The site on endoribonuclease YbeY poses a mixed chemical problem. Exposed aromatic rings and a proline-rich loop lie beside strands studded with acidic side chains, so a binder must cover nonpolar surface while accommodating charges that otherwise face water. Every structure and outcome described here comes from computational prediction rather than measurement.

Target sequence: MEIDVLVEDDGWSALPDAAEIAIAAARAALASLGDEVPEGAEMSITLTDDARIRVLNREWRDKDKPTNVLSFPAAELPEGVVPQPLGDVIVARETVFSEALAEDKTPAHHLAHLVVHGTLHLMGFDHEDDDEAEEMEAAERQILAGLGIDDPYALPAEG

Starting minibinder, 63 residues: SKIMAMRIYFALRYLLRRAGLFSEEVEEYIKEKVKEHKGDLENFLDLLEEIEEFAEEIKKLEQ

The two are predicted to dock like this:
Amino acid sequence: MEIDVLVEDDGWSALPDAAEIAIAAARAALASLGDEVPEGAEMSITLTDDARIRVLNREWRDKDKPTNVLSFPAAELPEGVVPQPLGDVIVARETVFSEALAEDKTPAHHLAHLVVHGTLHLMGFDHEDDDEAEEMEAAERQILAGLGIDDPYALPAEG
Amino acid sequence: SKIMAMRIYFALRYLLRRAGLFSEEVEEYIKEKVKEHKGDLENFLDLLEEIEEFAEEIKKLEQ
Repeated sequence: MEIDVLVEDDGWSALPDAAEIAIAAARAALASLGDEVPEGAEMSITLTDDARIRVLNREWRDKDKPTNVLSFPAAELPEGVVPQPLGDVIVARETVFSEALAEDKTPAHHLAHLVVHGTLHLMGFDHEDDDEAEEMEAAERQILAGLGIDDPYALPAEG
Repeated sequence: SKIMAMRIYFALRYLLRRAGLFSEEVEEYIKEKVKEHKGDLENFLDLLEEIEEFAEEIKKLEQ
């Protein structure tokens, strides 16, 4: 299992172990899926900024604004082609840091959650209806608990 | 379709990055070729070869 991280923005130095956090999060998500993960699967994570993610969001999603994370599944390649990439999970620094602050979370925990979320999307999870959302959120809670991260969907603790 | 074109683009992007052949010029070339391919996987290996040849030429010019 290869997980490649590209850091496109020097501002990620504010979280020095961001690449390690992202790899651990993606690996935990893939491990939770077991046999559903194709043998020899690979994926990438891009730690970028609001400006670059905005271009991708406009170009491929028709939304001209930054967002915290985008997942871009790769096409299933012809039989015999190796590797078979799952796709890219792309995370924007400024939005991740501002959301972590606003939600009273650490950037490390928020990054991990967004990478788990994005990795599940690469594997075909969705949240367009209530049943899909419940299934995806349950998977996220379980994966994050294995990483020692509190339930991101729980009500904030006072204090 | 547009969704298939997107998925082909990101597969090609990954493979070129893995090979050390991805750059801004290569990115734009991939987008052009995916449009010409019209989101069809039947000729994927021919498309990949064509893009790799272009990327190798770009890498030589940067030396």

The binder presents mainly its first helix to the site. Each mutant is made from the baseline, the best design so far, and compared with it.

## Mutant 1: R17T

For the binder carrying R17T, predicted association is disfavored relative to the starting design. In helix 1, R17 forms salt bridges with target D4 and D88, hydrogen-bonds to T46 and rests against L6. Threonine, short and neutral, keeps no steady contact, which probably outweighs the contacts gained elsewhere. Arginine stays.

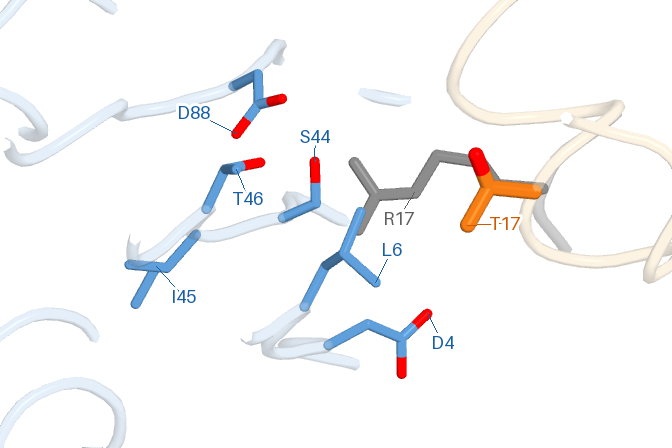
R17T near target D4, L6, T46 and D88, with the old side chain gray, the new one orange and target residues blue. Throughout, dashed lines are the polar contacts of just the one model drawn; the text follows the consensus of the predictions, so the two can differ.

## Mutant 2: F10W/R18K

With F10W/R18K, binding is expected to improve. Tryptophan keeps phenylalanine's contacts with target W60 and F72, and its larger ring also reaches L56 and D88. Lysine retains the salt bridge to target E42 and trades contact with P83 for a bridge to E2. Either replacement could supply the gain, and both enter the baseline.

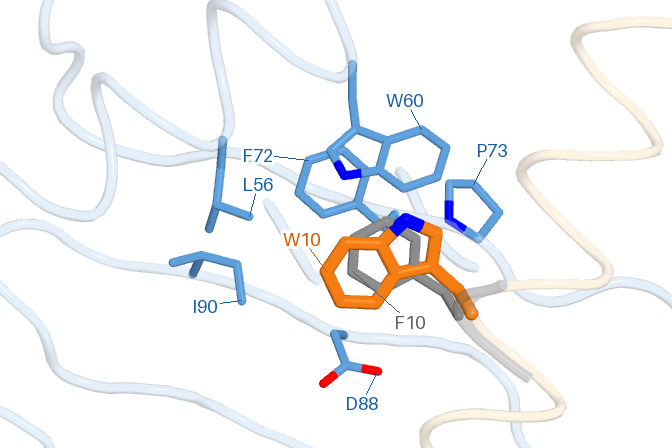
F10W among target L56, W60, F72 and D88.

## Mutant 3: Y9I/A11Y

Bearing Y9I/A11Y, the binder is predicted to bind far less strongly. In the baseline, Y9 lies against target W60 and A11 against target L77. The mutant cannot be placed reliably, so its contacts are unknown. Losing a ring at position 9 or crowding the target loop at position 11 might be responsible.

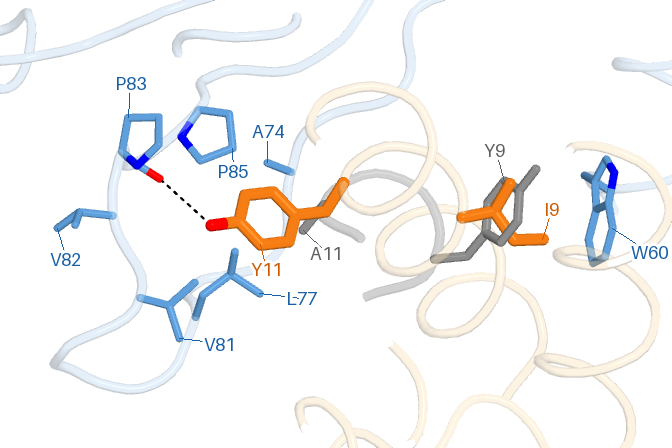
Y9I/A11Y with target W60, A74, L77 and P85.

## Mutant 4: A5E

Carrying A5E, the binder is predicted to bind better than the baseline. Neither side chain at this helix 1 position steadily touches the target, and binder K2 loses its salt bridge to target D62. The contacts do not explain the gain. A5E is carried forward.

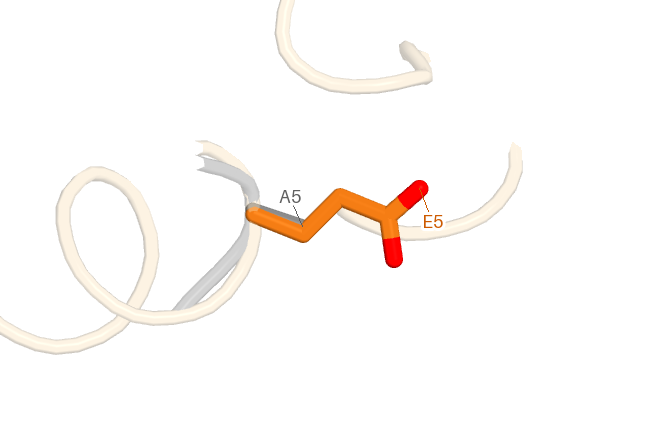
A5E, with no target residue close enough to draw.

## Mutant 5: Y9F

For the Y9F mutant, computed association is on par with the baseline. Phenylalanine meets target W60 as tyrosine does, suggesting that the hydroxyl contributes little. Elsewhere, binder R13 gains a salt bridge to target D88, while binder R7 loses a hydrogen bond to target A74. The baseline keeps Y9.

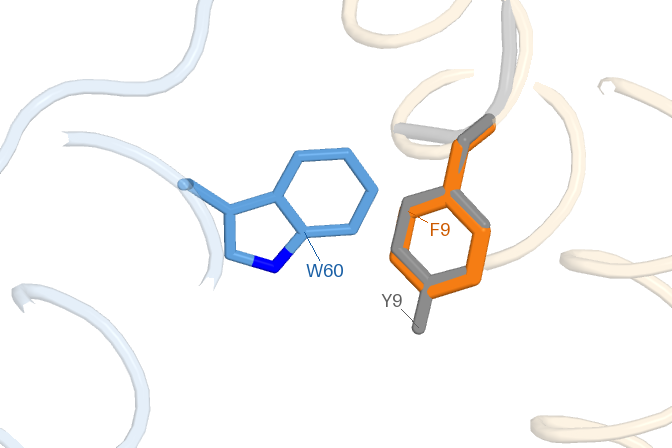
Y9F beside target W60.

## Mutant 6: Y14S/K18R

Y14S/K18R is expected to compromise binding. Binder Y14 hydrogen-bonds to target E42 and lies across E42, M43, S44 and P85. Serine keeps the hydrogen bond but packs only against P85. Arginine still pairs with target E42 but misses E2. Either loss could matter, and neither replacement is kept.

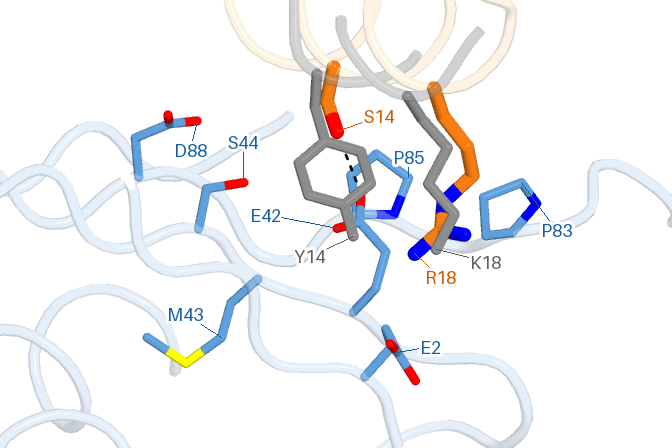
Y14S/K18R with target E2, E42, M43, S44 and P85.

## Mutant 7: Y14I/L15M

Bearing Y14I/L15M, the binder has far weaker predicted binding. Isoleucine touches target P85 and G87 but gives up the E42 hydrogen bond and the packing along that strand. Methionine, like leucine, meets target P83, while binder F44 loses target P78 and V81. The contacts point toward Y14I, although its effect is not isolated.

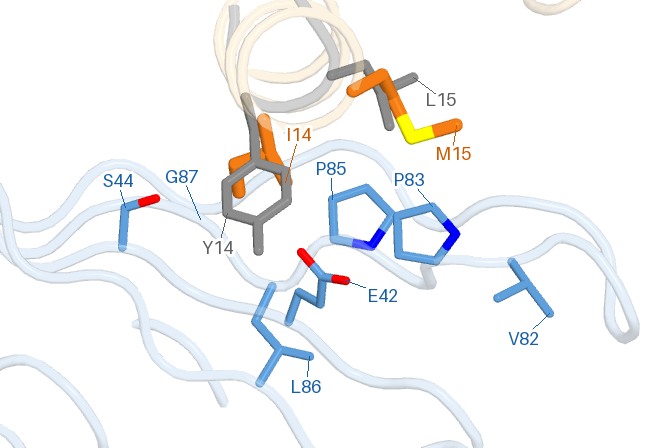
Y14I/L15M with target E42, P83, P85 and G87.

## Mutant 8: R7D

Carrying R7D, the binder is predicted to bind worse than the baseline. Arginine lies along target P73, A74 and A75 and hydrogen-bonds to the A74 backbone. Aspartate retains only the packing and the backbone-to-backbone hydrogen bond with A75. It is probably too short to follow this loop, and its charge may suit the acidic site poorly.

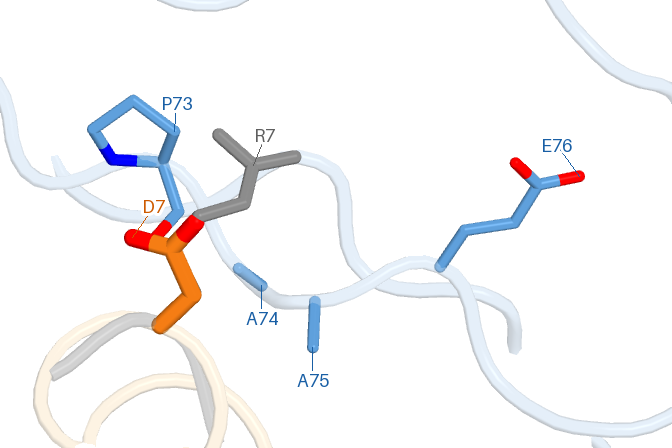
R7D beside target P73, A74, A75 and E76.

## Mutant 9: M6Y/R17L

For the binder carrying M6Y/R17L, modelled association is strongly disfavored. In the current baseline, M6 touches target W60, and R17 touches only target L6. The mutant yields no trustworthy bound arrangement. A rigid ring may fit less readily than flexible methionine, and leucine removes a positive charge near acidic strands, but these effects cannot be separated.

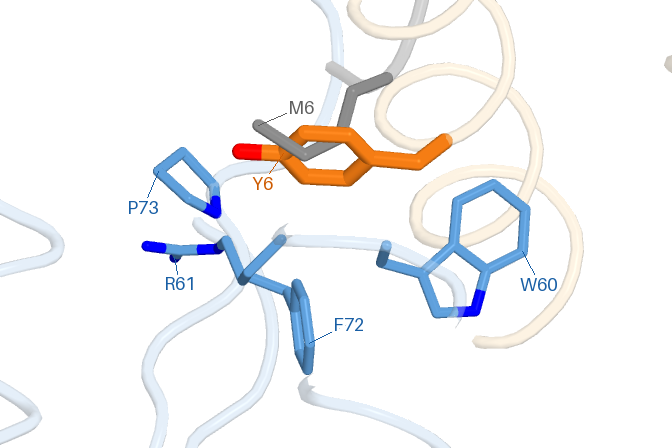
M6Y near target W60, R61, F72 and P73.

## Mutant 10: A11V/Y14V

With A11V/Y14V, binding is expected to suffer severely. Baseline A11 sits against target A74 and L77, while Y14 spans the strand around target E42. The mutant's placement is uncertain. Valine is bulkier than alanine, lacks tyrosine's ring and hydroxyl, and forms helices poorly, so several causes are plausible.

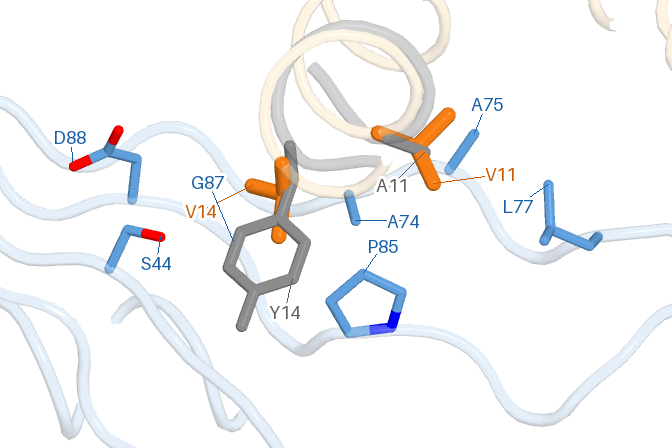
A11V/Y14V with target S44, A74, L77 and P85.

## Mutant 11: R7F/Y9L

Bearing R7F/Y9L, the binder is predicted to bind much less strongly, and no dependable complex emerges. Phenylalanine cannot reproduce arginine's side-chain hydrogen bond to target A74, and leucine offers no ring to target W60. Either deficit may contribute.

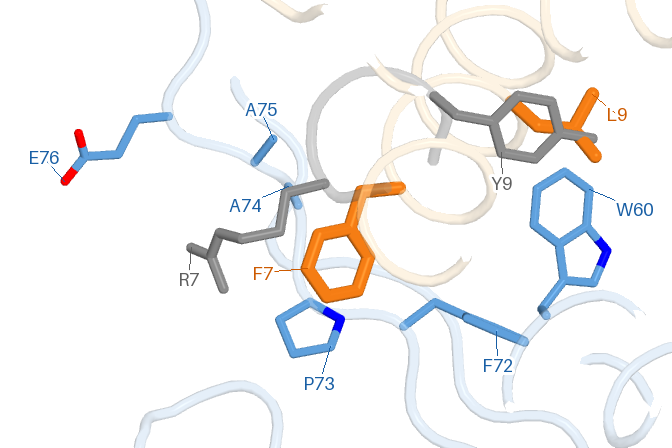
R7F/Y9L with target W60, P73, A74 and A75.

## Mutant 12: R17P

Carrying R17P, the binder is predicted to bind far worse than the baseline. Position 17 loses its contact with target L6, and binder A11 and F44 lose target A74 and V81, respectively. Besides removing a charge, proline lacks the backbone NH needed for helical hydrogen bonding, so it may distort helix 1.

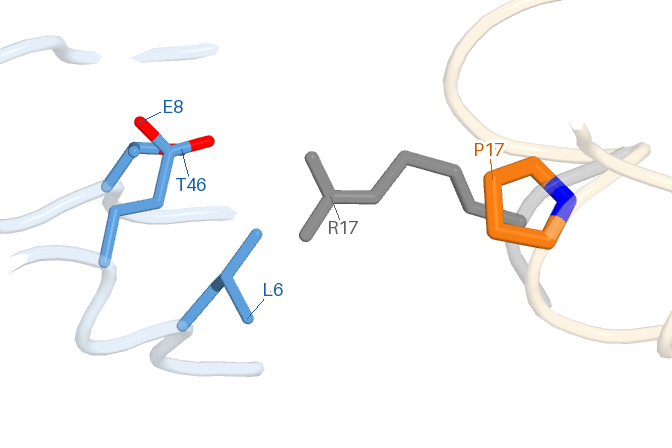
R17P near target L6, E8 and T46.

## Mutant 13: Y9F/W10I

For the Y9F/W10I mutant, computed association is strongly disfavored. F9 still meets target W60. Isoleucine keeps target F72 and picks up A74 and G87, but loses L56, W60 and D88. Because Y9F alone makes little difference, loss of the broad tryptophan ring is the likely cause.

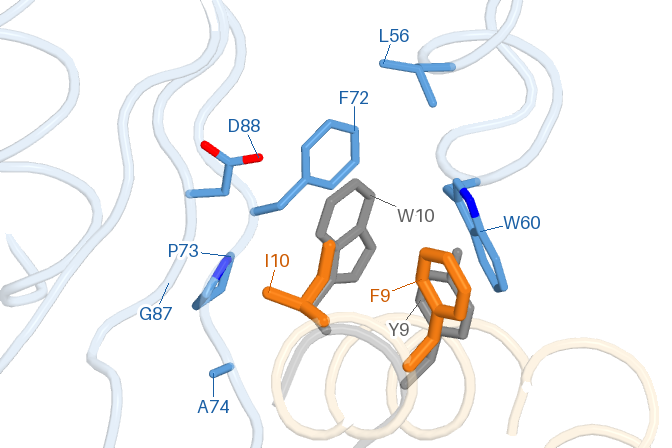
Y9F/W10I among target L56, W60, F72 and D88.

## Mutant 14: I8L/I58V

I8L/I58V is expected to improve binding. Binder position 8 only grazes target A75 with either side chain, and position 58, in helix 3, has no steady target contact before or after. The contacts offer no explanation, though a change in the binder's own packing is possible. Both replacements join the baseline.

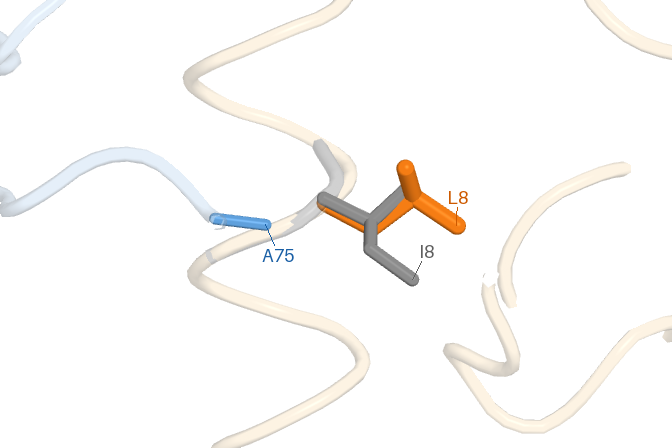
I8L beside target A75.

## Mutant 15: K31R/L41A

Bearing K31R/L41A, the binder has weaker predicted binding. In helix 2, arginine preserves lysine's salt bridge with target E59. In the binder's loop, alanine loses leucine's contact with target A75. Binder W10 and A11 also lose target W60 and L77, respectively, suggesting a shifted fit that cannot be assigned to either replacement alone.

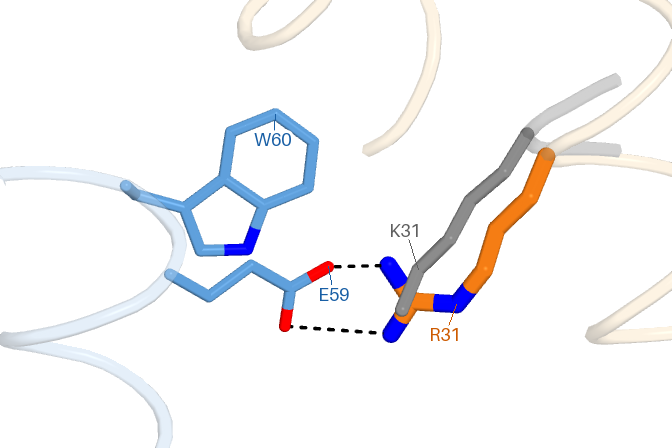
K31R near target E59 and W60.

## Mutant 16: Y9W/A11L

Carrying Y9W/A11L, the binder is predicted to bind far worse, with no reliable position on the target. Both side chains grow, one facing target W60 and the other target A74 and L77. Every mutant so far that enlarges A11 behaves this way, suggesting limited room, although each carries a second replacement.

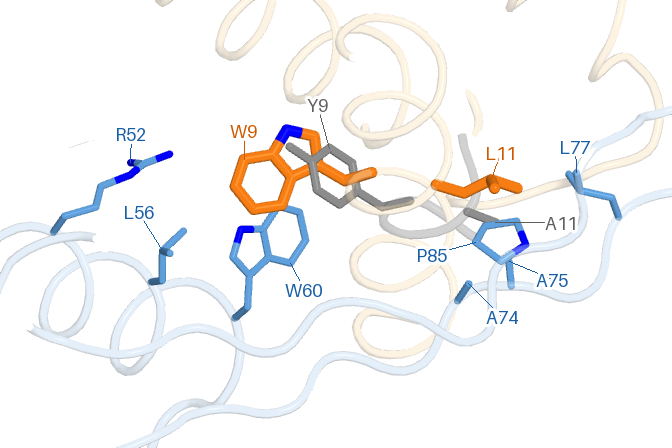
Y9W/A11L with target L56, W60, A74 and L77.

## Mutant 17: W10F/L16I

For the binder carrying W10F/L16I, modelled association is strongly disfavored. Phenylalanine retains target W60, F72 and D88 but no longer reaches L56. Neither residue at binder position 16 steadily touches the target. The result fits a preference for tryptophan, although beta-branched isoleucine could also weaken helix 1.

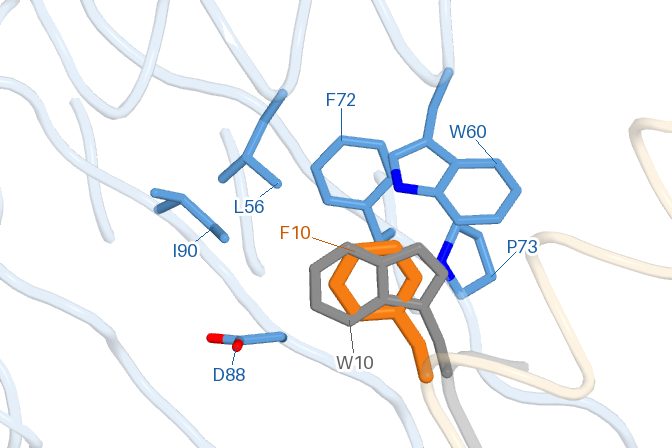
W10F among target L56, W60, F72 and D88.

## Mutant 18: R17H

With R17H, binding is expected to be compromised. In this baseline, R17 forms salt bridges with target D4 and D88 and a hydrogen bond with S44. Histidine merely rests against target L6. Shorter and mostly uncharged at neutral pH, it appears a poor partner for these carboxylates.

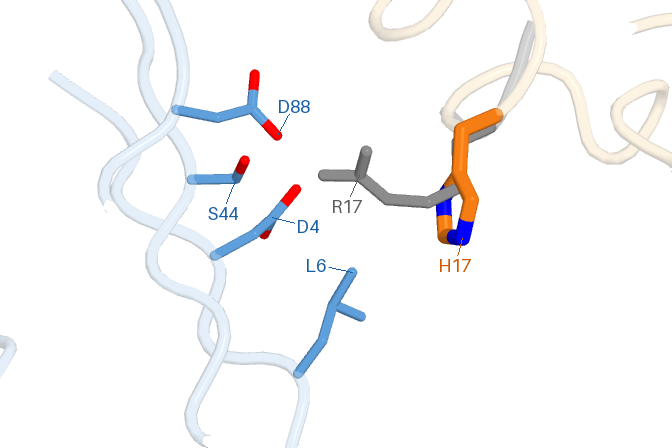
R17H near target D4, L6, S44 and D88.

## Mutant 19: E50K

Bearing E50K, the binder is predicted to bind with about the same strength. This helix 3 position makes no steady target contact with either charge, which probably explains its tolerance. The baseline keeps E50.

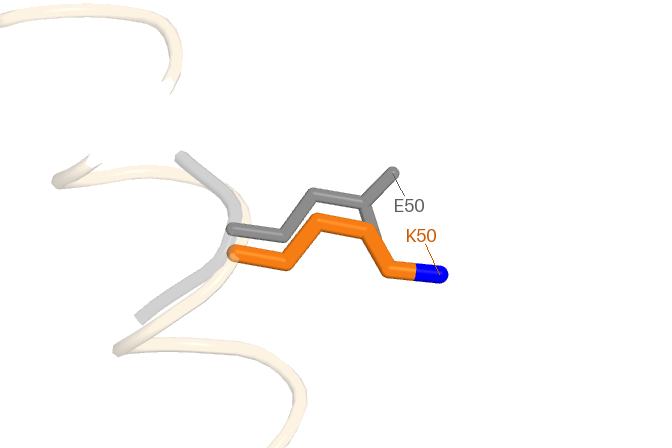
E50K, with no target residue close enough to draw.

## The design and its site

The best design is mutant 14, which accumulates A5E/I8L/F10W/R18K/I58V. Its interface is modelled with confidence, and its predicted binding is far better than that of the starting design.

Final sequence: SKIMEMRLYWALRYLLRKAGLFSEEVEEYIKEKVKEHKGDLENFLDLLEEIEEFAEEVKKLEQ

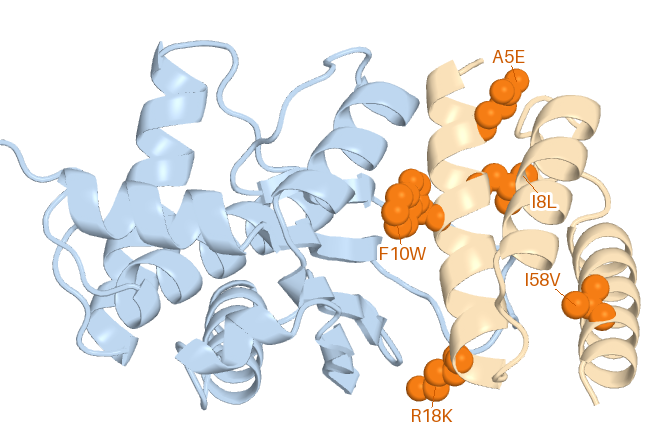
The final complex, with the target pale blue, the binder pale orange and side chains that differ from the start as orange spheres.

The predictions favor a first helix that combines aromatic packing with long, positive side chains. At binder position 10 they prefer tryptophan, spanning target L56, W60 and F72. At position 14 they favor tyrosine, which covers the strand around target E42 and hydrogen-bonds to it, though this evidence comes from paired replacements. Position 9 accepts tyrosine or phenylalanine against target W60.

Around these rings, the favored design lays R7 along the target loop at P73 to A75, pairs R17 with target D4 and D88, and pairs K18 with target E2 and E42. Binder M6, L15, L41 and F44 add nonpolar contacts, and K31 bridges to target E59. The predictions argue against shrinking the aromatic side chains at positions 10 and 14, exchanging R7 or R17 for shorter neutral or acidic residues, placing proline within the interface helix and, more tentatively, putting anything larger than alanine at position 11.